# Editing a minibinder against a Salinigranum sucrose-phosphatase C-terminal domain-containing protein

A surface that mixes charged and hydrophobic side chains poses a double problem: a binder must cover the nonpolar groups while leaving nearby charges either solvated or paired. The site considered here, on a sucrose-phosphatase C-terminal domain-containing protein from Salinigranum, is such a surface. All structures and outcomes are computed rather than measured, with each effect derived by comparing predicted interfaces.

Target sequence: MTETDSSLVEQCRREVDELHAFFELWFVGELPQQRTELRRFEGVLAEDFRMIQPSGLTRSRDGIVADVFDAHGAHEDVTVETSTFEPRVVGETCLGTYEEWQTTGEERTGRVATVLFRRAEGTPNGVEWVHLHETWLAE

Starting binder, 66 residues: MTRYTLTLERDEDGDLRLFVEVRDGDRSVAVWLYGEADEDDADSIEALLEYGIRVLRYLERRLRRQ

Folding the sequences together gives this model.
């Protein structure tokens, strides 16, 4: 396995894409509502993970995991799409931005996300989410 | 050509995970699924693979949306 900055960028890009595919499956209720299946999300969050939601509210790791668990099947017809991940390697971390768009019926909401990734052995893509900050986008 | 990939892995703790991917040229959609390790490994593998097939159908629909 290569240890270049380009491999870190590809790992992070893949993580963004794959986790949002997971979110779509979870929100539509295609996956079983079990803590085992939620490991795909909970297991990639750093112990010091923090999130700032579009409202400006800071969420703890455990709080956001509980919210996602309860959101299972809440949006049976949602699609969750992401824009191209725009990375910046900063030391041993990757800082990146992307847009997330959710569509339900005729309604569409979007947010821009800034994420900080760190390398983490044992995760699906070798990285973990350290920080996530989201801002609402206008329709 | 559309390529369908299922890759089953068992980690050092004995926990199963399944990589499910649909790829068409340069475009792809993928997800990792998890299963529980238990004493009856064959049943666990079968259950995860059956589940992966259903997820694979969903991922194909997602790919076609892009």
């Amino acid at each position: 396995m290569t240890e270049t900055d380009s491999s870190l960028v590809e790992q992070c890009r893949r993580e963004v894409d794959e986790l949002h595919a997971f979110f779509e499956l979870w929100f539509v209720g295609e996956l079983p509502q079990q803590r085992t299946e939620l490991r795909r999300f909970e297991g990639v969050l750093a112990e010091d993970f923090r999130m700032i939601q579009p409202s400006g509210l800071t969420r703890s790791r455990d709080g956001i995991v509980a919210d996602v668990f309860d959101a299972h099947g809440a949006h049976e017809d949602v699609t969750v799409e992401t824009s191209t991940f725009e990375p910046r390697v900063v030391g041993e971390t990757c800082l990146g931005t992307y847009e997330e768009w959710q569509t339900t019926g005729e309604e569409r909401t979007g947010r821009v996300a800034t994420v900080l990734f760190r390398r983490a052995e044992g995760t699906p893509n070798g990285v973990e989410w350290v920080h996530l900050h989201e801002t609402w986008l206008a329709e | 050509m559309t390529r369908y990939t299922l890759t089953l892995e068992r980690d050092e703790d004995g926990d199963l995970r399944l990589f499910v991917e649909v790829r068409d040229g340069d475009r792809s959609v993928a997800v990792w699924l998890y299963g529980e390790a238990d004493e009856d490994d064959a049943d666990s593998i079968e259950a995860l693979l059956e589940y992966g097939i259903r997820v694979l159908r969903y991922l194909e629909r997602r790919l076609r949306r892009q």

The binder engages mainly through its third strand and its helix. On the strand, Ala30 rests on target Glu18, Val31 on target Phe22 and Leu25, and Leu33 on target Leu31. On the helix, Tyr58, Arg62 and Arg65 converge on target Glu24. Every edit is made in the binder, starting from the best design so far.

## Trial 1: Trp32Asp, Arg62Ser, Arg65Tyr

Together, Trp32Asp, Arg62Ser and Arg65Tyr strongly disfavor predicted binding. Beforehand, Trp32 lies against target Pro124 and both arginines form salt bridges with target Glu24. The variant cannot be placed reliably, plausibly because it removes two positive charges facing an acidic patch.

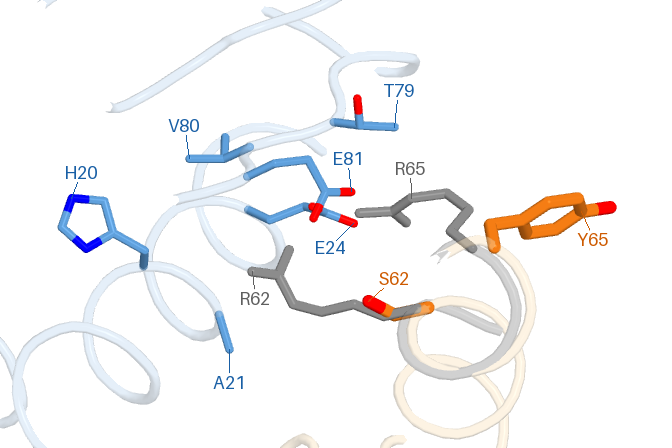
Arg62Ser and Arg65Tyr, laid onto the earlier pose near target Glu24 and Glu81, with old side chains gray, new ones orange and target residues blue. Here and below, any dashes link polar atoms that lie close in one sampled model; only those that persist from model to model count as bonds in the text.

## Trial 2: Leu33Val, Tyr34Thr, Glu36Ile

With Leu33Val, Tyr34Thr and Glu36Ile, the verdict is much worse predicted binding. Thr34 gains hydrogen bonds to target Thr36 and Glu37 but loses the ring's packing against target Arg39 and Arg40. Val33 and Ile36 only graze the target, and binder Val55 loses target Leu25. The new hydrogen bonds apparently cannot repay the lost packing.

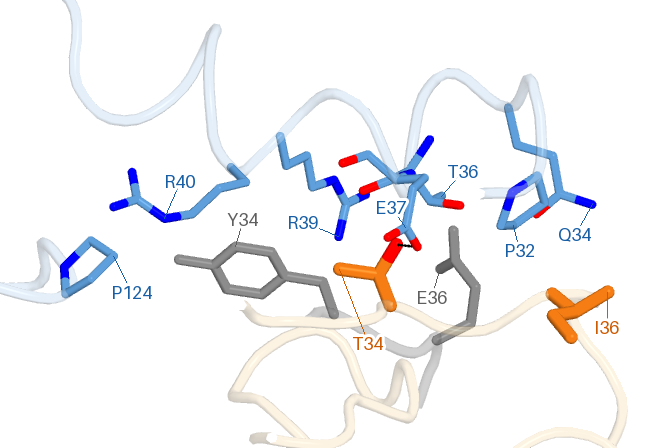
Tyr34Thr and Glu36Ile near target Thr36, Glu37, Arg39 and Arg40.

## Trial 3: Tyr58Ile, Arg62Val, Arg65Met

Carrying Tyr58Ile, Arg62Val and Arg65Met, the binder is expected to fall far short of the best design so far. No dependable pose emerges. All three partners of target Glu24 become nonpolar, which would leave its carboxylate unpaired.

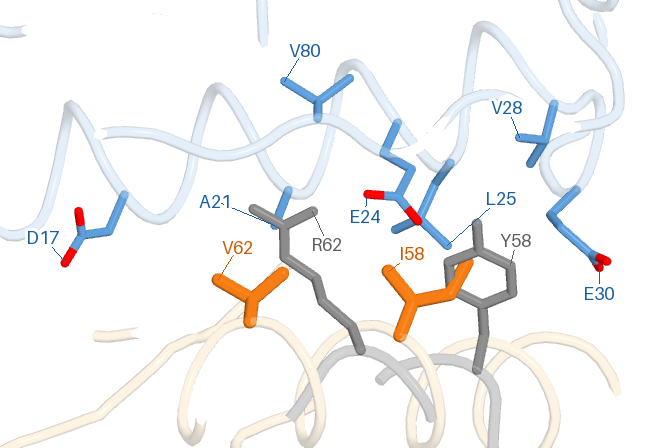
Tyr58Ile and Arg62Val near target Ala21, Glu24 and Leu25.

## Trial 4: Val29Lys, Ala30Leu, Tyr58Gln

In the Val29Lys, Ala30Leu and Tyr58Gln variant, modelled binding is much weaker. Its placement is uncertain, so new contacts are unknown. Larger side chains may crowd target Glu18 and Ala21, while glutamine lacks the ring that covers target Leu25 and Val28.

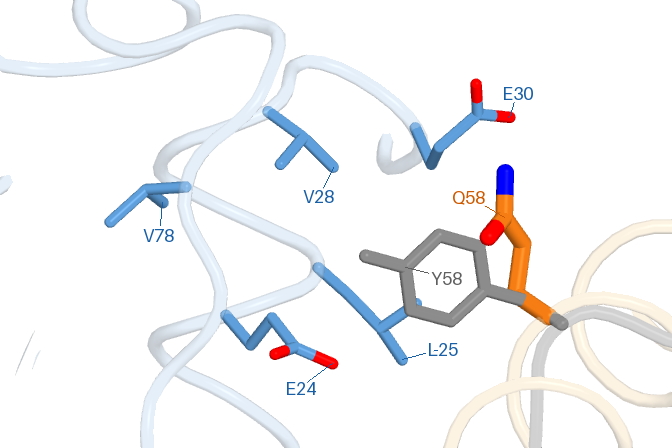
Tyr58Gln near target Glu24, Leu25 and Val28.

## Trial 5: Tyr51Phe, Leu59Val, Arg62Asn

Swapping in Tyr51Phe, Leu59Val and Arg62Asn leaves a far weaker predicted binder, with no trustworthy pose. The first two edits are conservative changes beside target Pro32 and Leu25. Short, neutral asparagine cannot reproduce the salt bridge to target Glu24, making it a reasonable but unproven suspect.

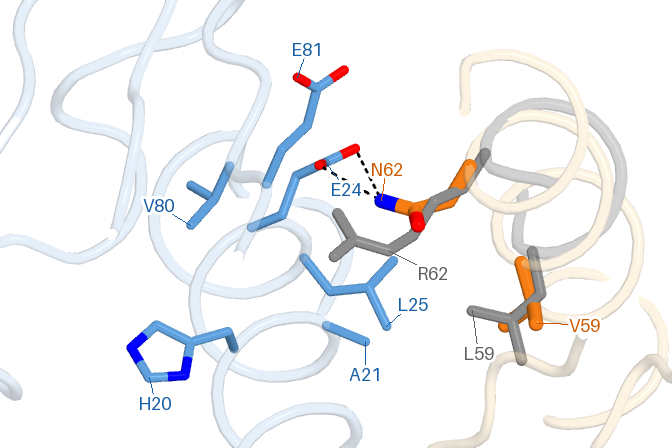
Arg62Asn and Leu59Val near target Glu24, Leu25 and Val80.

## Trial 6: Gln66Met

Gln66Met has an essentially neutral influence on predicted binding and is not kept. Neither side chain at the binder's C-terminus holds a steady contact. A salt bridge appears between binder Asp11 and target Arg39, without evident benefit.

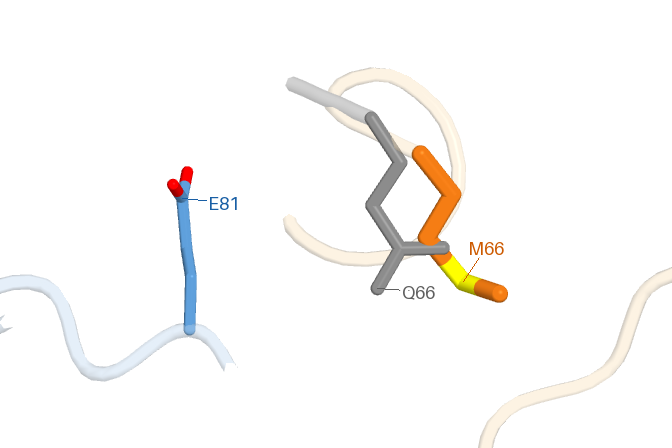
Gln66Met near target Glu81.

## Trial 7: Val31Met, Gly35Trp, Arg62Val

For Val31Met, Gly35Trp and Arg62Val, computed binding is greatly worsened. The arrangement of the complex is unresolved. Methionine may crowd target Phe22 and Leu25, tryptophan may strain the binder's loop, and valine cannot pair with target Glu24, but these effects cannot be separated.

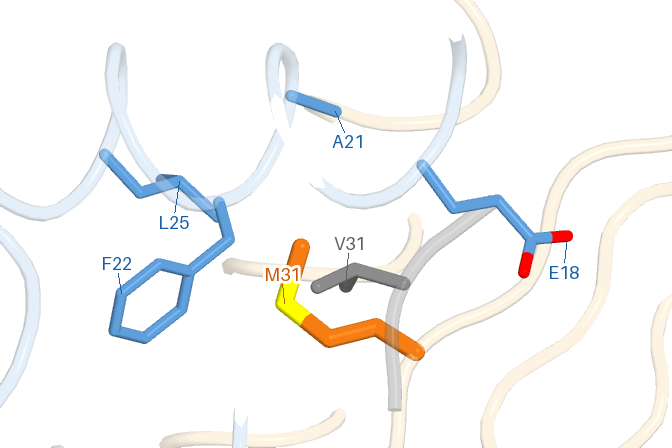
Val31Met near target Phe22 and Leu25.

## Trial 8: Glu36Ala, Tyr58Arg, Arg65Met

With Glu36Ala, Tyr58Arg and Arg65Met included, the binder is predicted to trail the best design so far by a wide margin. Arg58 forms a salt bridge with target Glu24, but Met65 gives up those to target Glu24 and Glu81, and Ala36 loses the hydrogen bond to target Thr36. The relocated charge seems insufficient compensation.

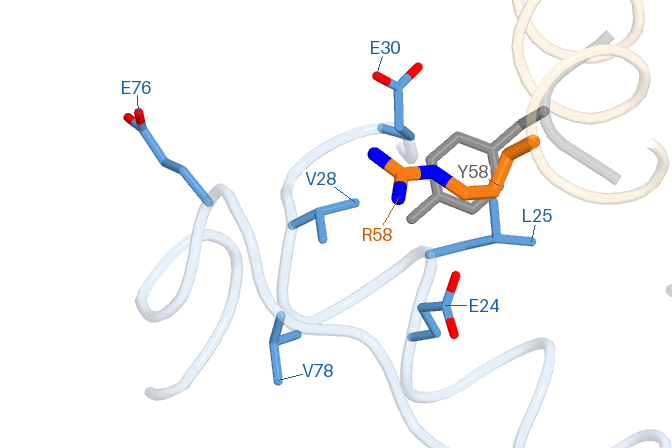
Tyr58Arg near target Glu24, Leu25 and Val28.

## Trial 9: Trp32Thr

In the Trp32Thr variant, predicted binding is much stronger, and it replaces the starting design as the best design so far. Threonine retains the contact with target Pro124, and binder Arg17 gains a hydrogen bond to the backbone of target Gly122. A small, β-branched residue suits a strand and may let this target loop settle closer.

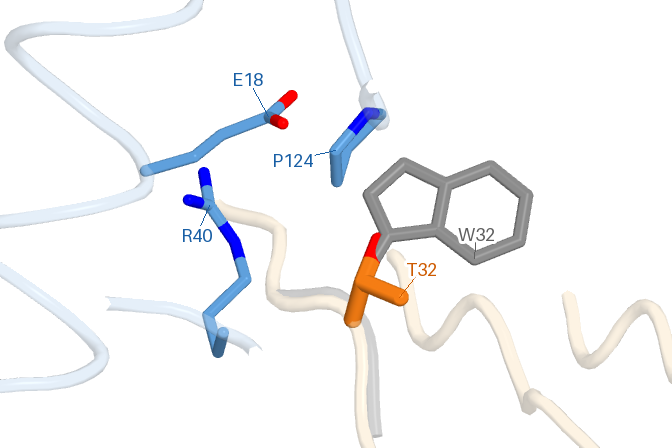
Trp32Thr near target Glu18, Arg40 and Pro124.

## Trial 10: Leu33Glu, Tyr51Leu, Arg65Glu

Introducing Leu33Glu, Tyr51Leu and Arg65Glu yields a weaker predicted binder. Leu51 still meets target Pro32. However, Glu33 exchanges packing against target Leu31 for a like charge near target Glu37, and Glu65 loses both salt bridges. Adding acids beside acids probably explains the decline.

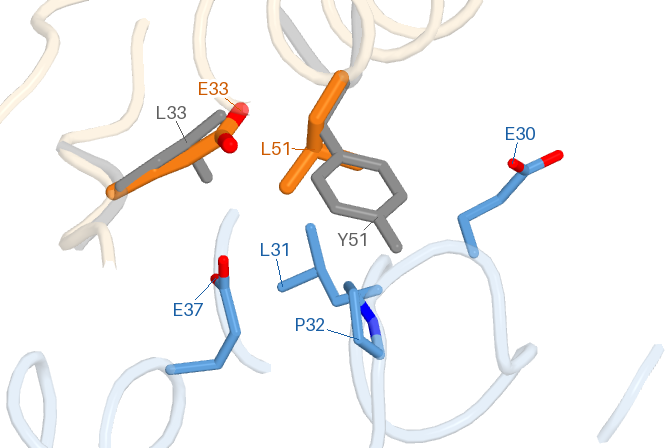
Tyr51Leu and Leu33Glu near target Leu31, Pro32 and Glu37.

## Trial 11: Arg17Met, Arg62Phe, Arg65Leu

Arg17Met, Arg62Phe and Arg65Leu in the binding region heavily disfavor modelled binding. No convincing pose is found. These hydrophobic side chains can replace neither the arginines' salt bridges nor their hydrogen bonds to the target backbone at Gly122 and Val80.

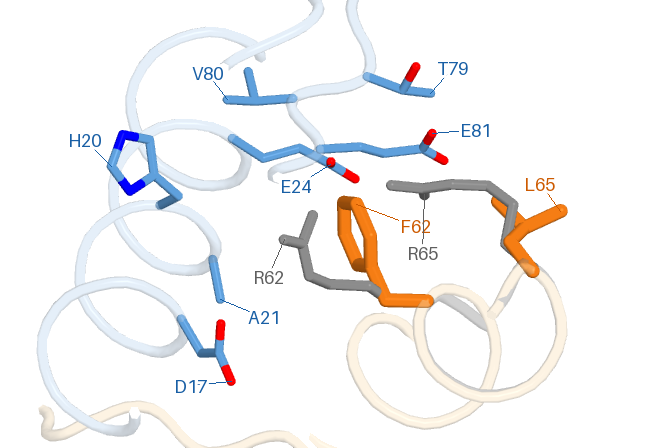
Arg62Phe and Arg65Leu, laid onto the earlier pose near target Glu24, Val80 and Glu81.

## Trial 12: Ile53Lys

The verdict on Ile53Lys is roughly steady predicted binding, and the edit is set aside. This helix position has no lasting target contact with either residue, which probably explains its tolerance of a charge.

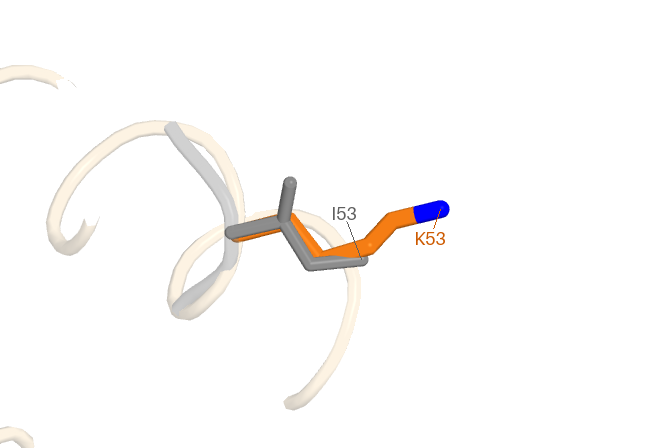
Ile53Lys, with no target residue close enough to be drawn.

## Trial 13: Arg17Ala, Gly35Ala, Tyr58His

With Arg17Ala, Gly35Ala and Tyr58His, the binder is expected to track the best design so far closely, and it is not adopted. His58 preserves the hydrogen bond to target Glu24 and packing against target Leu25, while Ala35, like glycine, only brushes target Thr36. Ala17 loses the bond to target Gly122, suggesting that this bond alone does not explain the benefit of Trp32Thr.

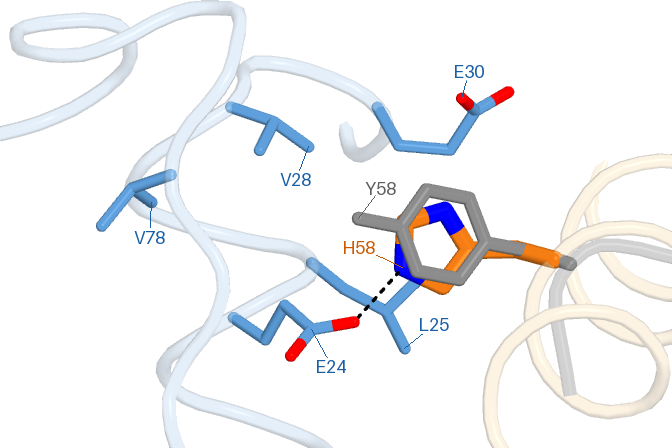
Tyr58His near target Glu24, Leu25 and Val28.

## Trial 14: Ala30Asn

In the Ala30Asn variant, computed binding is far weaker. Asn30 adds a hydrogen bond to target Glu18, yet binder Thr32 loses its contact with target Pro124. The larger side chain may displace the strand, costing more than the bond provides.

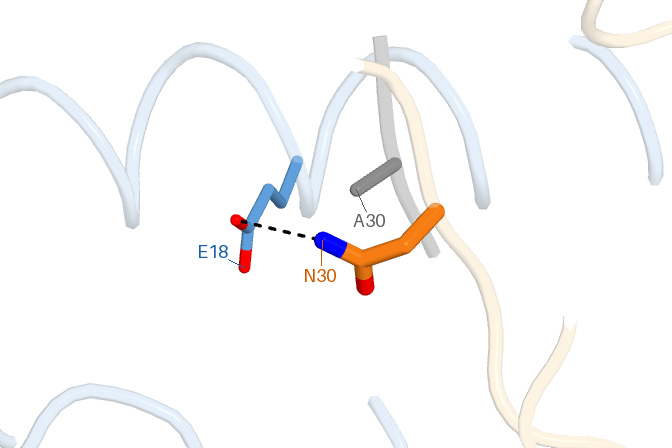
Ala30Asn beside target Glu18.

## Trial 15: Asp15Glu, Val29Ile, Glu36Asp

Swapping in Asp15Glu, Val29Ile and Glu36Asp lowers predicted affinity. Glu15 keeps the salt bridge to target Arg39, Ile29 settles against target Ala21, and binder Glu21 and Ser28 engage target Arg14. Packing is lost, however, at target Glu18, Thr36 and Pro124, so even conservative edits may shift the sheet unfavorably.

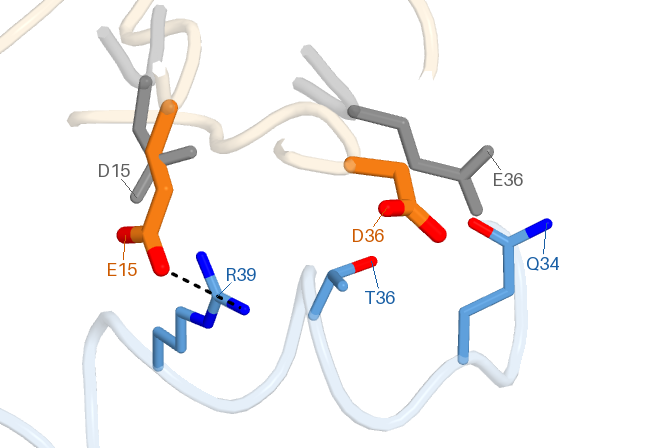
Glu36Asp and Asp15Glu near target Gln34, Thr36 and Arg39.

## Trial 16: Val31Phe

Val31Phe sharply disfavors predicted binding. The ring still meets target Phe22 and Leu25 and also reaches target Leu31 and Arg40. Meanwhile, binder Leu33 loses target Leu31, and binder Tyr34 loses a backbone hydrogen bond to target Glu37. The added bulk appears to displace its neighbors.

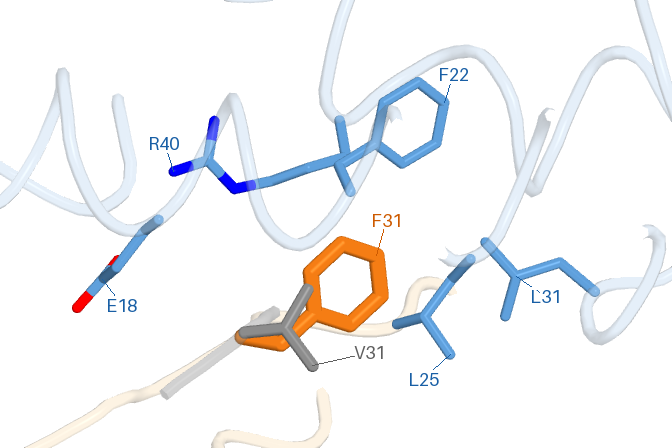
Val31Phe among target Phe22, Leu25, Leu31 and Arg40.

## Trial 17: Tyr51Gln, Tyr58His, Glu60Ala

For Tyr51Gln, Tyr58His and Glu60Ala, the verdict is improved predicted binding, and all three are kept. Gln51 trades contact with target Pro32 for packing against target Leu31 and a hydrogen bond to target Glu37, which loses its bond to the backbone of binder Tyr34. His58 holds target Glu24 and Leu25. Ala60 makes no steady contact, but may help by favoring the helix or reducing negative charge. No single edit can be credited.

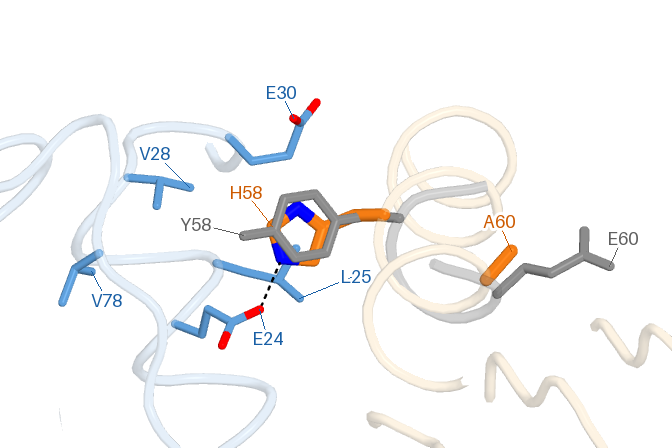
Tyr58His and Glu60Ala, shown with target Glu24, Leu25 and Val28.

## The resulting design and what the target favors

The best design overall carries Trp32Thr, Tyr51Gln, Tyr58His and Glu60Ala, and is predicted to bind far better than the start, with a confidently modelled interface.

Final sequence: MTRYTLTLERDEDGDLRLFVEVRDGDRSVAVTLYGEADEDDADSIEALLEQGIRVLRHLARRLRRQ

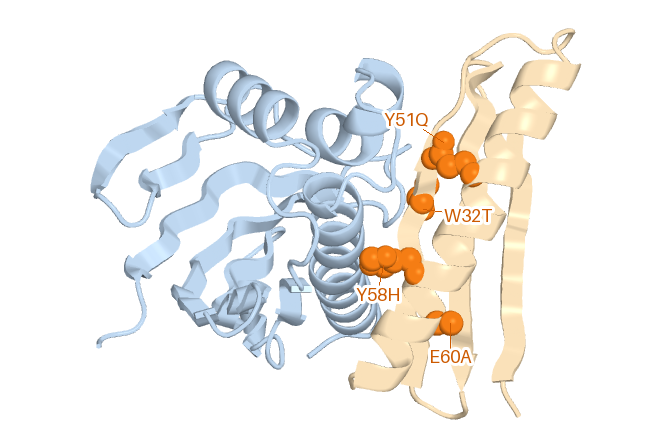
The final complex, with the target pale blue, the binder pale orange and side chains that differ from the start as orange spheres.

Along the binder's third strand, the predictions favor compact side chains: alanine at 30, valine at 31 against target Phe22 and Leu25, and threonine at 32 against target Pro124. Single edits support each choice. Combined edits suggest keeping hydrophobic Leu33, aromatic Tyr34 across target Arg39 and Arg40, and Glu36 beside target Thr36. Binder Asp15 supplies an acidic partner for target Arg39.

On the helix, the predictions favor Arg62 and Arg65 facing the acidic patch at target Glu24 and Glu81. Every variant lacking Arg62 loses a reliable pose, although neither arginine is ever edited alone. Position 58 suits a hydrogen-bonding ring, tyrosine or histidine, which joins Val55 in covering target Leu25, and position 51 accommodates a glutamine reaching target Glu37. The predictions argue against bulk at positions 30 to 32, acids facing target glutamates, and new contacts gained at the expense of existing packing.